The target was 3-hydroxyacyl-[acyl-carrier-protein] dehydratase from Flavobacteriaceae: MLTDFYQTERYQLHEGVLNATVKLNPQHDIFKGHFPNNPVMPGVCMLQIFKELSEQGLNKKLFIKECSNVKFMALINPETHSVLDIVIGISETEEGFKIKASATFDTITALKVSALLREQL

The starting antibody Fv, numbered sequentially along each chain and prefixed H: or L: (target residues take no prefix), was: VH: QVQLVQSGAEVKKPGASVKVSCKAFGYTFILYVIHWVRQAPGQGLEWVGWIIPVLDLKRYAQKFQGRVTMTRDTSISTAYMELSRLRSDDTAVYYCARQTSVGEFNFIDYWGQGTMVTVSS VL: DIQMTQSPSSVSASVGDRVTIACQASQSIDNDLNWYQQRPGKAPQLLIYKASSLHSGVPSRFSGSGSGTDFTLTINSLQPEDFATYYCQQNDDTRPTFGGGTKLEIK

Predicted complex (target, then binder):
């Protein structure tokens, strides 16, 4: 559960492309433990954010069925780069929803993910 | 500090199943990837799979697809690996191990003590 | 899956020697390579991550180099505690794989 971890400041889903801006809460307890005096965004929390944004856009409860490509390219310090631009390409297939997601701060891409999401009953 | 404590040694007959537990201490369990890695006597390390506890997201080595199930109980910070239809070449020490989830620094930093599983007639 | 090939499979050396262990990936993994040490009867321990970065508490006599497909671990001035088995591990895709290991034995 990522309660009060981020806020969505801009959100648009158009023809299978989700564009969002999220602002991280640098005071969140996750960052106090990860890591003391050196807060770093946990990569698994980014996967959760991608899933939650996709759920909002599709108005469905989803789970990540599999994750076929995950590339971590830069550290995110929520105190210096709390605003992330997120792009998620969503394609509906017979197997579920395939997503290609990225998170960027300034001009630096921090994370790219390819995953398959499915509706949770 | 950070510690992974595994369940005790098991002796099984071919065709049976085994379930090994891995209890985490000293860190926020749901934020870190847990790997399972095995080592047959006198042999090298073989990756079995991983689980991301916060997402219940798993990935298995192709060799184990259909025989292995990885689960977790977040309320007791415990990961599990179950291997079915055991055969003698499944005899090995099975390790759980924590992977850090910080950006581009993805490595296994803490290992459990190992669980010997012996499969014999 | 990405295949990791280590060489040699074993090496005999004396205290004070310099040893180099090689690891080769079946495709480019940039610098997503880790090195682990396993002493007899113990779980593995991380030595080096991202090909060349020393993990906290690892002596400076250990160093790693390489990128792409070819990587090396070097141990300068071997100590008695360094006689162990060494494994490389790629972490470039979602199915990490280990090399076959290199056993370092006292001569």
């Amino acid at each position: 559960m990522l309660t009060d971890f981020y806020q969505t400041e801009r959100y648009q889903l158009h023809e299978g492309v989700l564009n969002a801006t999220v602002k991280l809460n640098p005071q969140h307890d996750i960052f106090k433990g990860h890591f003391p005096n050196n807060p770093v965004m946990p990569g698994v929390c980014m996967l959760q954010i991608f899933k939650e944004l996709s759920e909002q856009g599709l108005n469905k409860k989803l789970f990540i069925k599999e994750c076929s490509n995950v590339k971590f390219m830069a550290l995110i310090n929520p105190e210096t780069h709390s605003v992330l631009d997120i792009v998620i390409g969503i394609s509906e297939t017979e197997e579920g929803f395939k997503i290609k997601a990225s998170a960027t701060f300034d001009t630096i891409t921090a994370l790219k993910v390819s995953a398959l999401l499915r509706e949770q009953l | 500090q950070v510690q992974l404590v595994q369940s005790g040694a098991e002796v099984k007959k071919p065709g049976a199943s085994v379930k090994v537990s891995c209890k985490a201490f000293g860190y926020t369990f749901i934020l870190y990837v847990i790997h399972w890695v095995r080592q047959a006597p006198g042999q090298g390390l073989e990756w079995v799979g991983w689980i991301i506890p916060v997402l219940d997201l798993k990935r298995y080595a192709q060799k184990f697809q259909g025989r292995v199930t990885m689960t977790r109980d977040t309320s007791i910070s415990t990961a599990y690996m179950e291997l079915s239809r055991l055969r003698s070449d499944d005899t090995a020490v099975y390790y759980c191990a924590r992977q850090t989830s910080v950006g581009e620094f993805n490595f296994i930093d803490y290992w459990g003590q190992g669980t010997m599983v012996t499969v014999s007639s | 899956d990405i295949q990791m090939t280590q060489s040699p499979s074993s090496v005999s050396a004396s205290v004070g020697d310099r040893v180099t262990i090689a690891c080769q990936a079946s495709q480019s993994i940039d610098n997503d390579l880790n090195w682990y040490q396993q002493r007899p009867g113990k779980a593995p321990q991380l030595l080096i991550y991202k090909a060349s970065s020393l993990h906290s508490g690892v002596p400076s006599r250990f160093s790693g180099s390489g990128s792409g497909t070819d990587f090396t671990l070097t141990i300068n001035s071997l100590q008695p505690e360094d006689f162990a088995t060494y494994y490389c591990q790629q972490n470039d895709d979602t199915r990490p794989t280990f090399g076959g290991g290199t056993k370092l034995e006292i001569k």

Every structure and binding outcome here was predicted by computer rather than measured.

The H:I52F mutant, in CDR-H2, underperformed the starting design in predicted binding. H:Ile52 had rested against Val44 on a target helix, and with phenylalanine the complex could not be placed reliably. The ring may have been too bulky there.

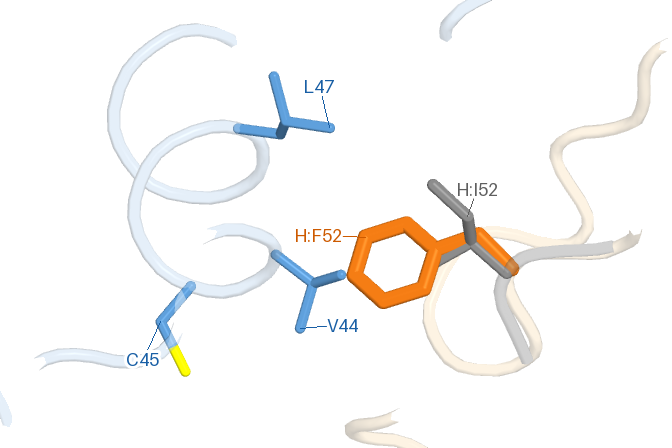
H:I52F laid onto the earlier pose near Val44, Cys45 and Leu47, with the old side chain gray, the new one orange and target residues blue. Only one of the repeated predictions is pictured each time, with dashes for its possible hydrogen bonds; only those that persist from model to model count as bonds in the text.

According to the prediction, H:S101H in CDR-H3 made the binder worse at holding the target. H:Ser101 had formed a backbone-to-backbone hydrogen bond with Gly43. That bond needs no particular side chain, so perhaps the polar imidazole suited its surroundings poorly, though no dependable pose emerged to show it.

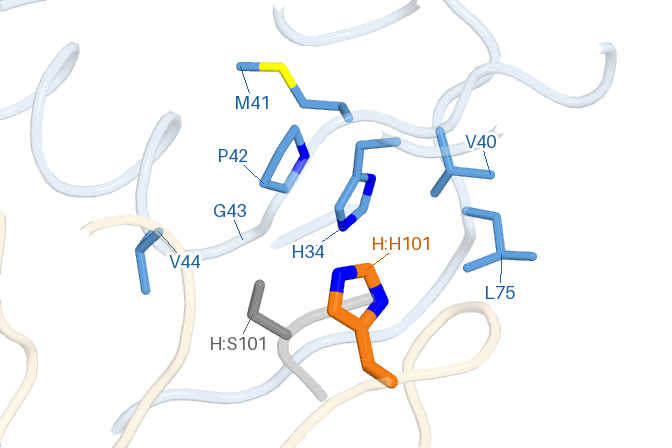
H:S101H laid onto the earlier pose near His34, Pro42 and Gly43.

H:L31N, in CDR-H1, appeared to impair modelled binding. H:Leu31 had only grazed Ile30, Val44 and Cys45, yet the mutant's docking became uncertain. Those neighbours are largely nonpolar, and an amide probably made a poor partner for them.

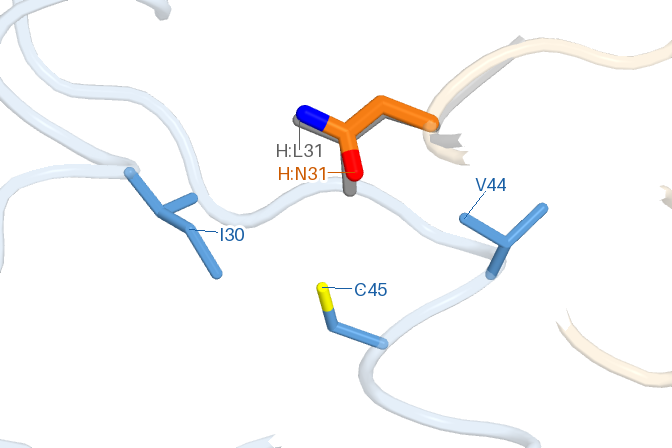
H:L31N laid onto the earlier pose near Ile30, Val44 and Cys45.

Next door, the H:Y32R mutant fell short of the running best in computed binding. H:Tyr32 had lain against His34, while the arginine version had no trustworthy placement. A flexible, charged side chain presumably could not replace the flat aromatic surface.

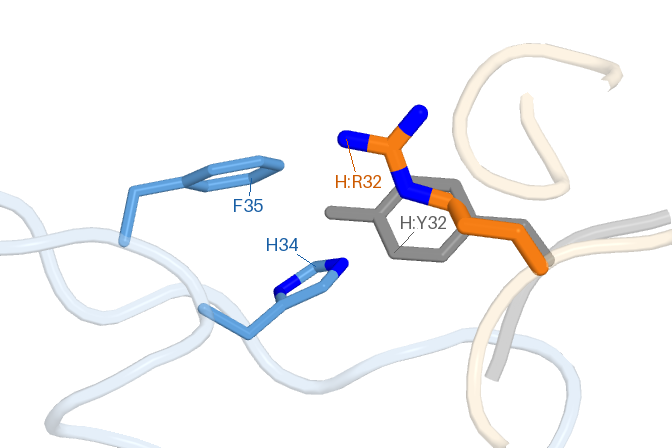
H:Y32R beside His34 and Phe35.

The prediction left the H:S101I mutant no better or worse at holding the target, and it was not kept. Isoleucine preserved the backbone bond to Gly43 and reached Phe72, while H:Leu31 settled against Val44. The position evidently tolerated a larger nonpolar group, but the contacts did not explain why the added packing brought no gain.

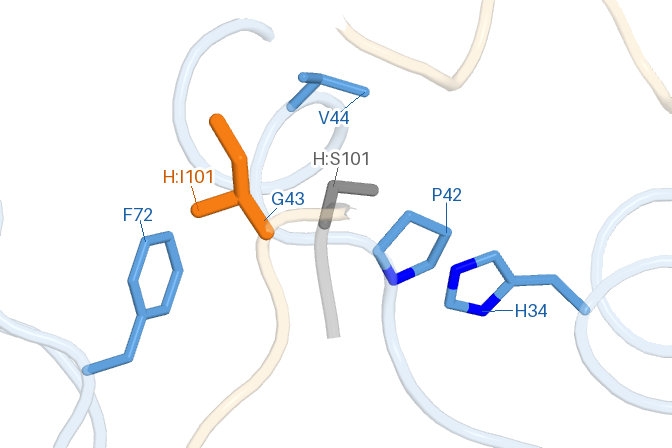
H:S101I with Gly43, Val44 and Phe72.

H:I52L appeared to weaken predicted binding. Where isoleucine had met Val44, its isomer left the complex poorly defined. Since leucine and phenylalanine both lost ground, the site probably depended on isoleucine's beta-branched shape as well as its hydrophobicity.

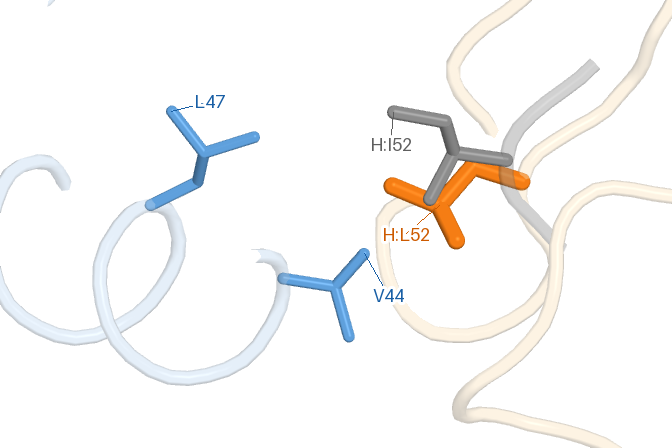
H:I52L beside Val44 and Leu47.

The H:S101N mutant's expected binding trailed the running best. No reliable pose showed whether the Gly43 bond survived. With histidine also unfavourable and isoleucine tolerated, the likely problem was a polar group larger than serine, which is costly to bury without a partner.

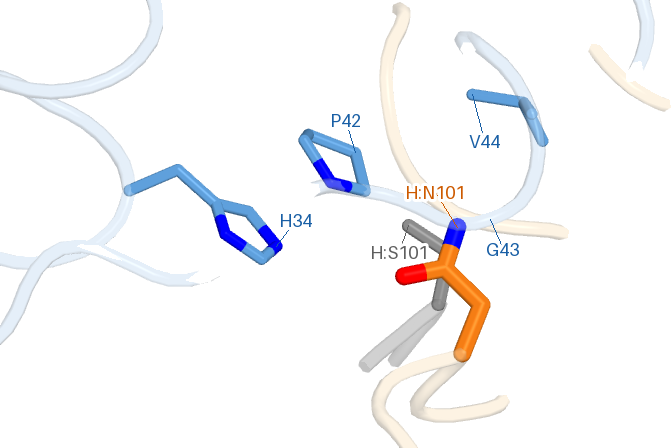
H:S101N among His34, Pro42, Gly43 and Val44.

By the prediction, H:L57D in CDR-H2 loosened the binder's hold. H:Leu57 had leaned on Ile64 and Glu66 along a target strand, and the mutant could not be docked with confidence. Aspartate would remove nonpolar surface and bring a negative charge near Glu66, either of which could account for the loss.

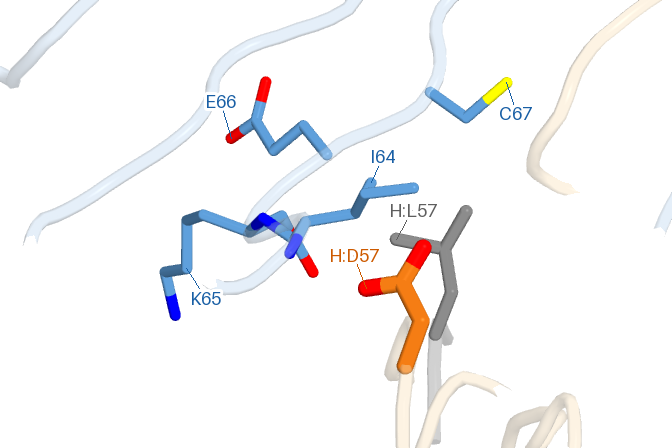
H:L57D alongside Ile64, Lys65, Glu66 and Cys67.

H:E104Y, in CDR-H3, appeared to improve modelled binding greatly, and this mutant replaced the starting design as the running best. Glutamate had merely brushed Phe72, Met73 and Leu75, whereas tyrosine lay against Met73, Ala74 and Leu75. A broad ring plausibly suited this hydrophobic loop much better than a carboxylate did. Elsewhere, L:Asp30 gained a salt bridge to Lys71.

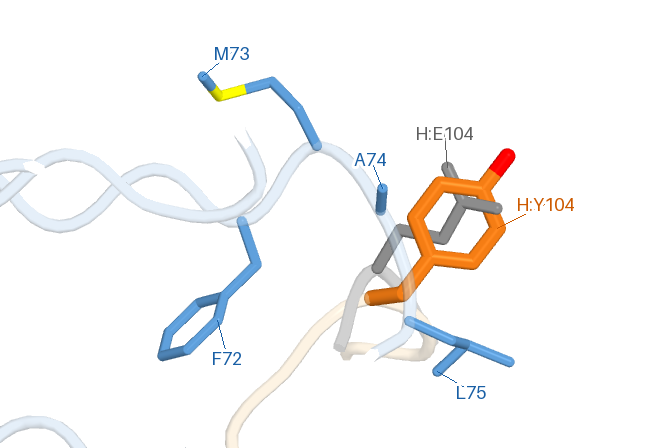
H:E104Y with Phe72, Met73, Ala74 and Leu75.

Built on that design, the H:V102S mutant outperformed the running best in predicted binding and was carried forward. H:Val102 had originally contacted His34, Phe35 and Val40, but by now it only skimmed Gly43. Serine made a backbone-to-backbone hydrogen bond with that glycine. In addition, H:Leu31 met Pro42, H:Ser101 met His34, and H:Arg59 formed a salt bridge with Glu66. The smaller side chain may have let CDR-H3 sit closer.

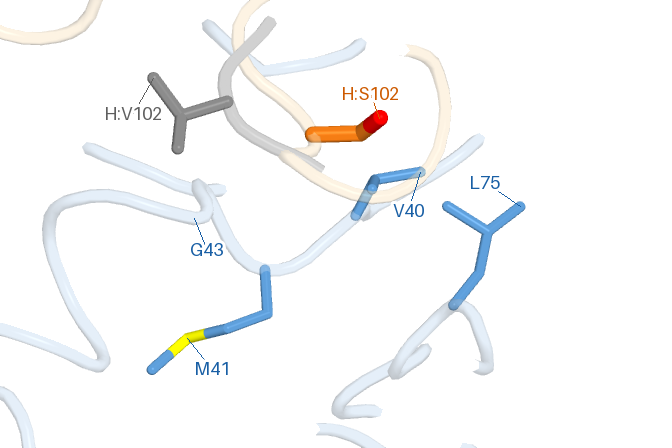
H:V102S near Val40, Met41 and Gly43, with the old binder laid onto the new pose.

According to the prediction, H:Y104T made the binder far worse at holding the target. In the running best, tyrosine spanned Phe72, Met73, Ala74 and Leu75, but threonine reached only Leu75. H:Ser102 also lost its bond to Gly43. New packing of H:Leu31 against Ile30 and H:Tyr32 against His34 did not compensate, suggesting that the ring helped seat the whole of CDR-H3.

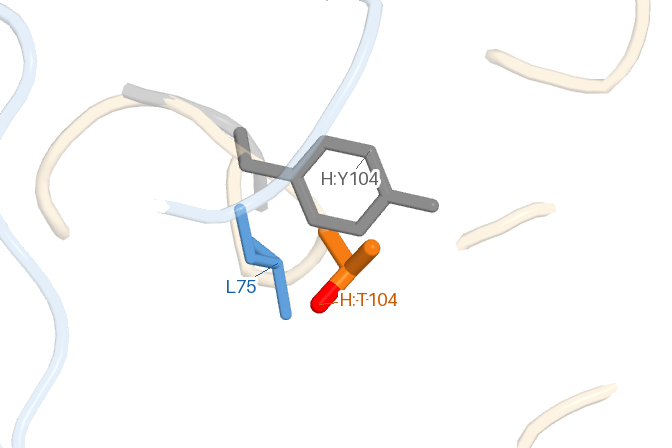
H:Y104T beside Leu75, with the old binder laid onto the new pose.

H:Y104L appeared to impair computed binding. Leucine gave up tyrosine's coverage of the loop for a glancing contact with Phe72. H:Phe105 came off Leu75, and the salt bridges from H:Arg59 to Glu66 and from L:Asp32 to Lys71 disappeared. Hydrophobicity alone seemed insufficient, and the advantage probably lay in tyrosine's reach and flat face.

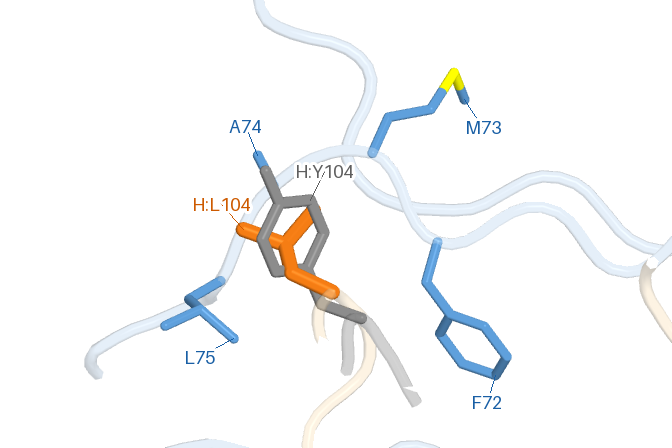
H:Y104L with Phe72, Met73, Ala74 and Leu75.

Back in CDR-H2, the H:V54L mutant surpassed the running best in predicted binding and took its place. Valine had contacted Val44, and leucine kept that contact while extending to Cys45. H:Leu31 also picked up Ile30. The extra carbon likely let the side chain cover more of the helix.

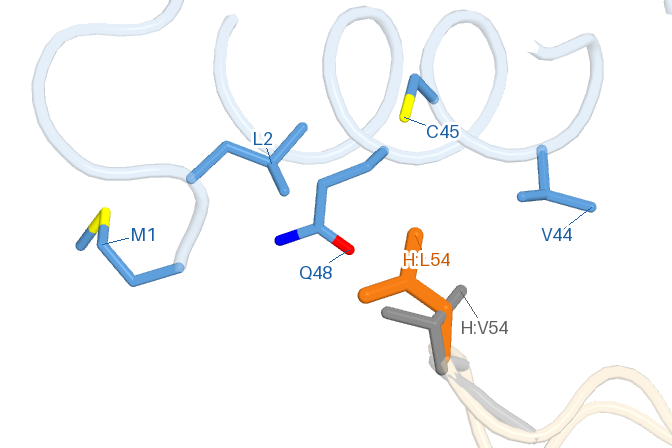
H:V54L near Leu2, Val44, Cys45 and Gln48.

In the prediction, L:D30F in CDR-L1 made the binder neither better nor worse at holding the target, so aspartate stayed. The salt bridge to Lys71 vanished, and phenylalanine found no lasting partner. That bridge apparently contributed little, perhaps because other light-chain aspartates lay near the same lysine.

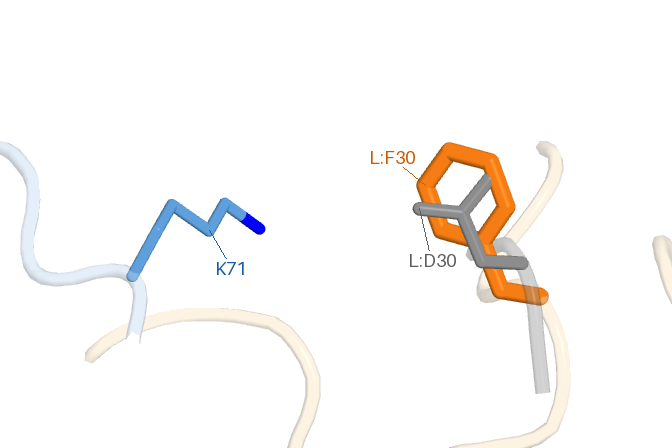
L:D30F beside Lys71.

L:D30E appeared to have essentially no effect on modelled binding and was not retained. Glutamate maintained the bridge to Lys71, while H:Leu31 lost its contact with Ile30. Lengthening the acid mattered as little as removing it, which suggested a permissive position.

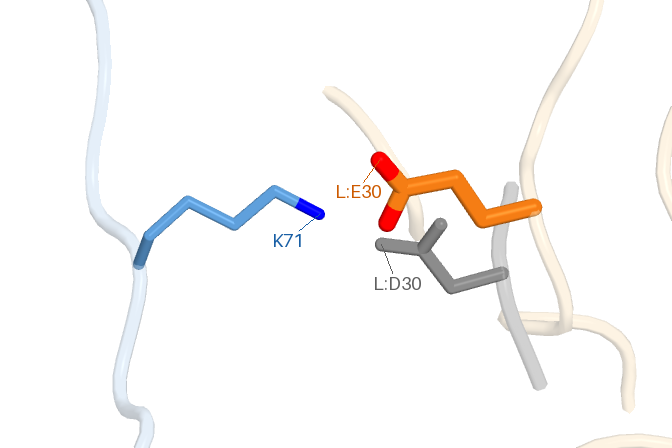
L:D30E beside Lys71.

The H:L55T mutant, in CDR-H2, underperformed the running best in expected binding. Leucine had spanned Leu47 and Gln48 on the helix and Ile64 on the strand. Threonine retained only Ile64, although H:Leu54 gained a contact with Leu2. The shorter, more polar side chain seemed unable to fill the space between helix and strand.

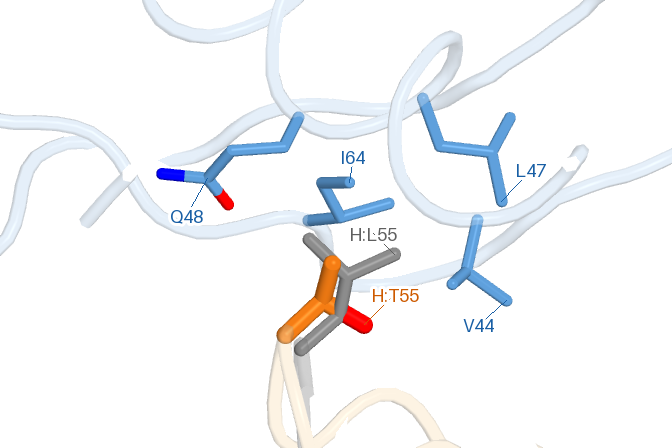
H:L55T among Val44, Leu47, Gln48 and Ile64.

According to the prediction, H:S101F made the binder better at holding the target, and the substitution was kept. Serine had by then both touched and hydrogen-bonded to His34. Phenylalanine gave up those contacts, preserved the backbone bond to Gly43, and pressed against Gly43, Val70 and Phe72. H:Ser102 took over hydrogen bonding to His34, while H:Tyr104 lost Phe72 and Met73. The ring probably filled a nonpolar hollow, although isoleucine, histidine and asparagine had been tried in an earlier background, so comparison with them was indirect.

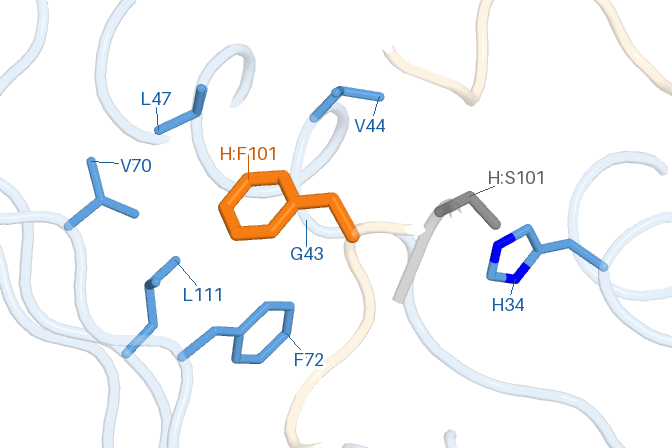
H:S101F with His34, Gly43, Val70 and Phe72.

The best design overall combined H:V54L, H:S101F, H:V102S and H:E104Y. It had a confidently modelled interface and was predicted to bind far better than the start: VH: QVQLVQSGAEVKKPGASVKVSCKAFGYTFILYVIHWVRQAPGQGLEWVGWIIPLLDLKRYAQKFQGRVTMTRDTSISTAYMELSRLRSDDTAVYYCARQTFSGYFNFIDYWGQGTMVTVSS VL: DIQMTQSPSSVSASVGDRVTIACQASQSIDNDLNWYQQRPGKAPQLLIYKASSLHSGVPSRFSGSGSGTDFTLTINSLQPEDFATYYCQQNDDTRPTFGGGTKLEIK

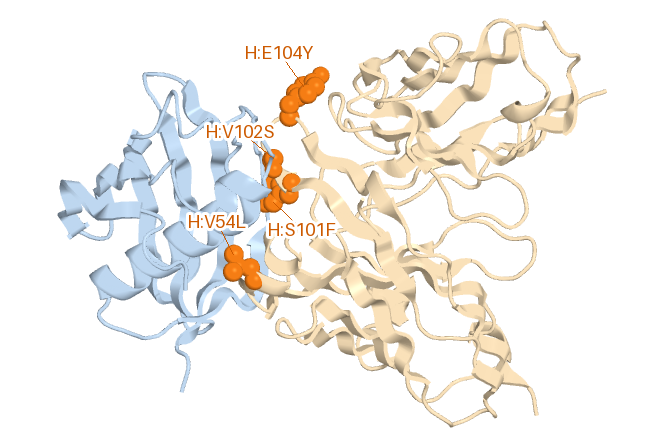
The final complex, with the target pale blue, the binder pale orange and side chains that differ from the start as orange spheres.

The predictions favoured a largely hydrophobic interface carried by the heavy chain. In CDR-H2, that meant closely fitting aliphatic side chains: H:Ile52 and H:Leu54 around Val44, H:Leu55 between helix and strand, and H:Leu57 on Ile64 and Glu66, with H:Arg59 hydrogen-bonding to the Cys67 backbone. In CDR-H1, nonpolar H:Leu31 and aromatic H:Tyr32 covered the region around His34.

In CDR-H3, they favoured an aromatic H:Phe101 against Val70 and Phe72 with its backbone bonded to Gly43, a small polar H:Ser102 beside His34, and H:Phe105 resting on Leu75. H:Tyr104 was preferred over glutamate, threonine and leucine, although it was no longer among the main contacts in the final complex. On the light chain, L:Asp30 and L:Asp92 paired with Lys71, and the former could be replaced at little predicted cost. The changes to avoid were polar or charged replacements at the CDR-H1 and CDR-H2 packing sites, reshaping H:Ile52, shrinking H:Tyr104, and putting a polar side chain larger than serine at H:101.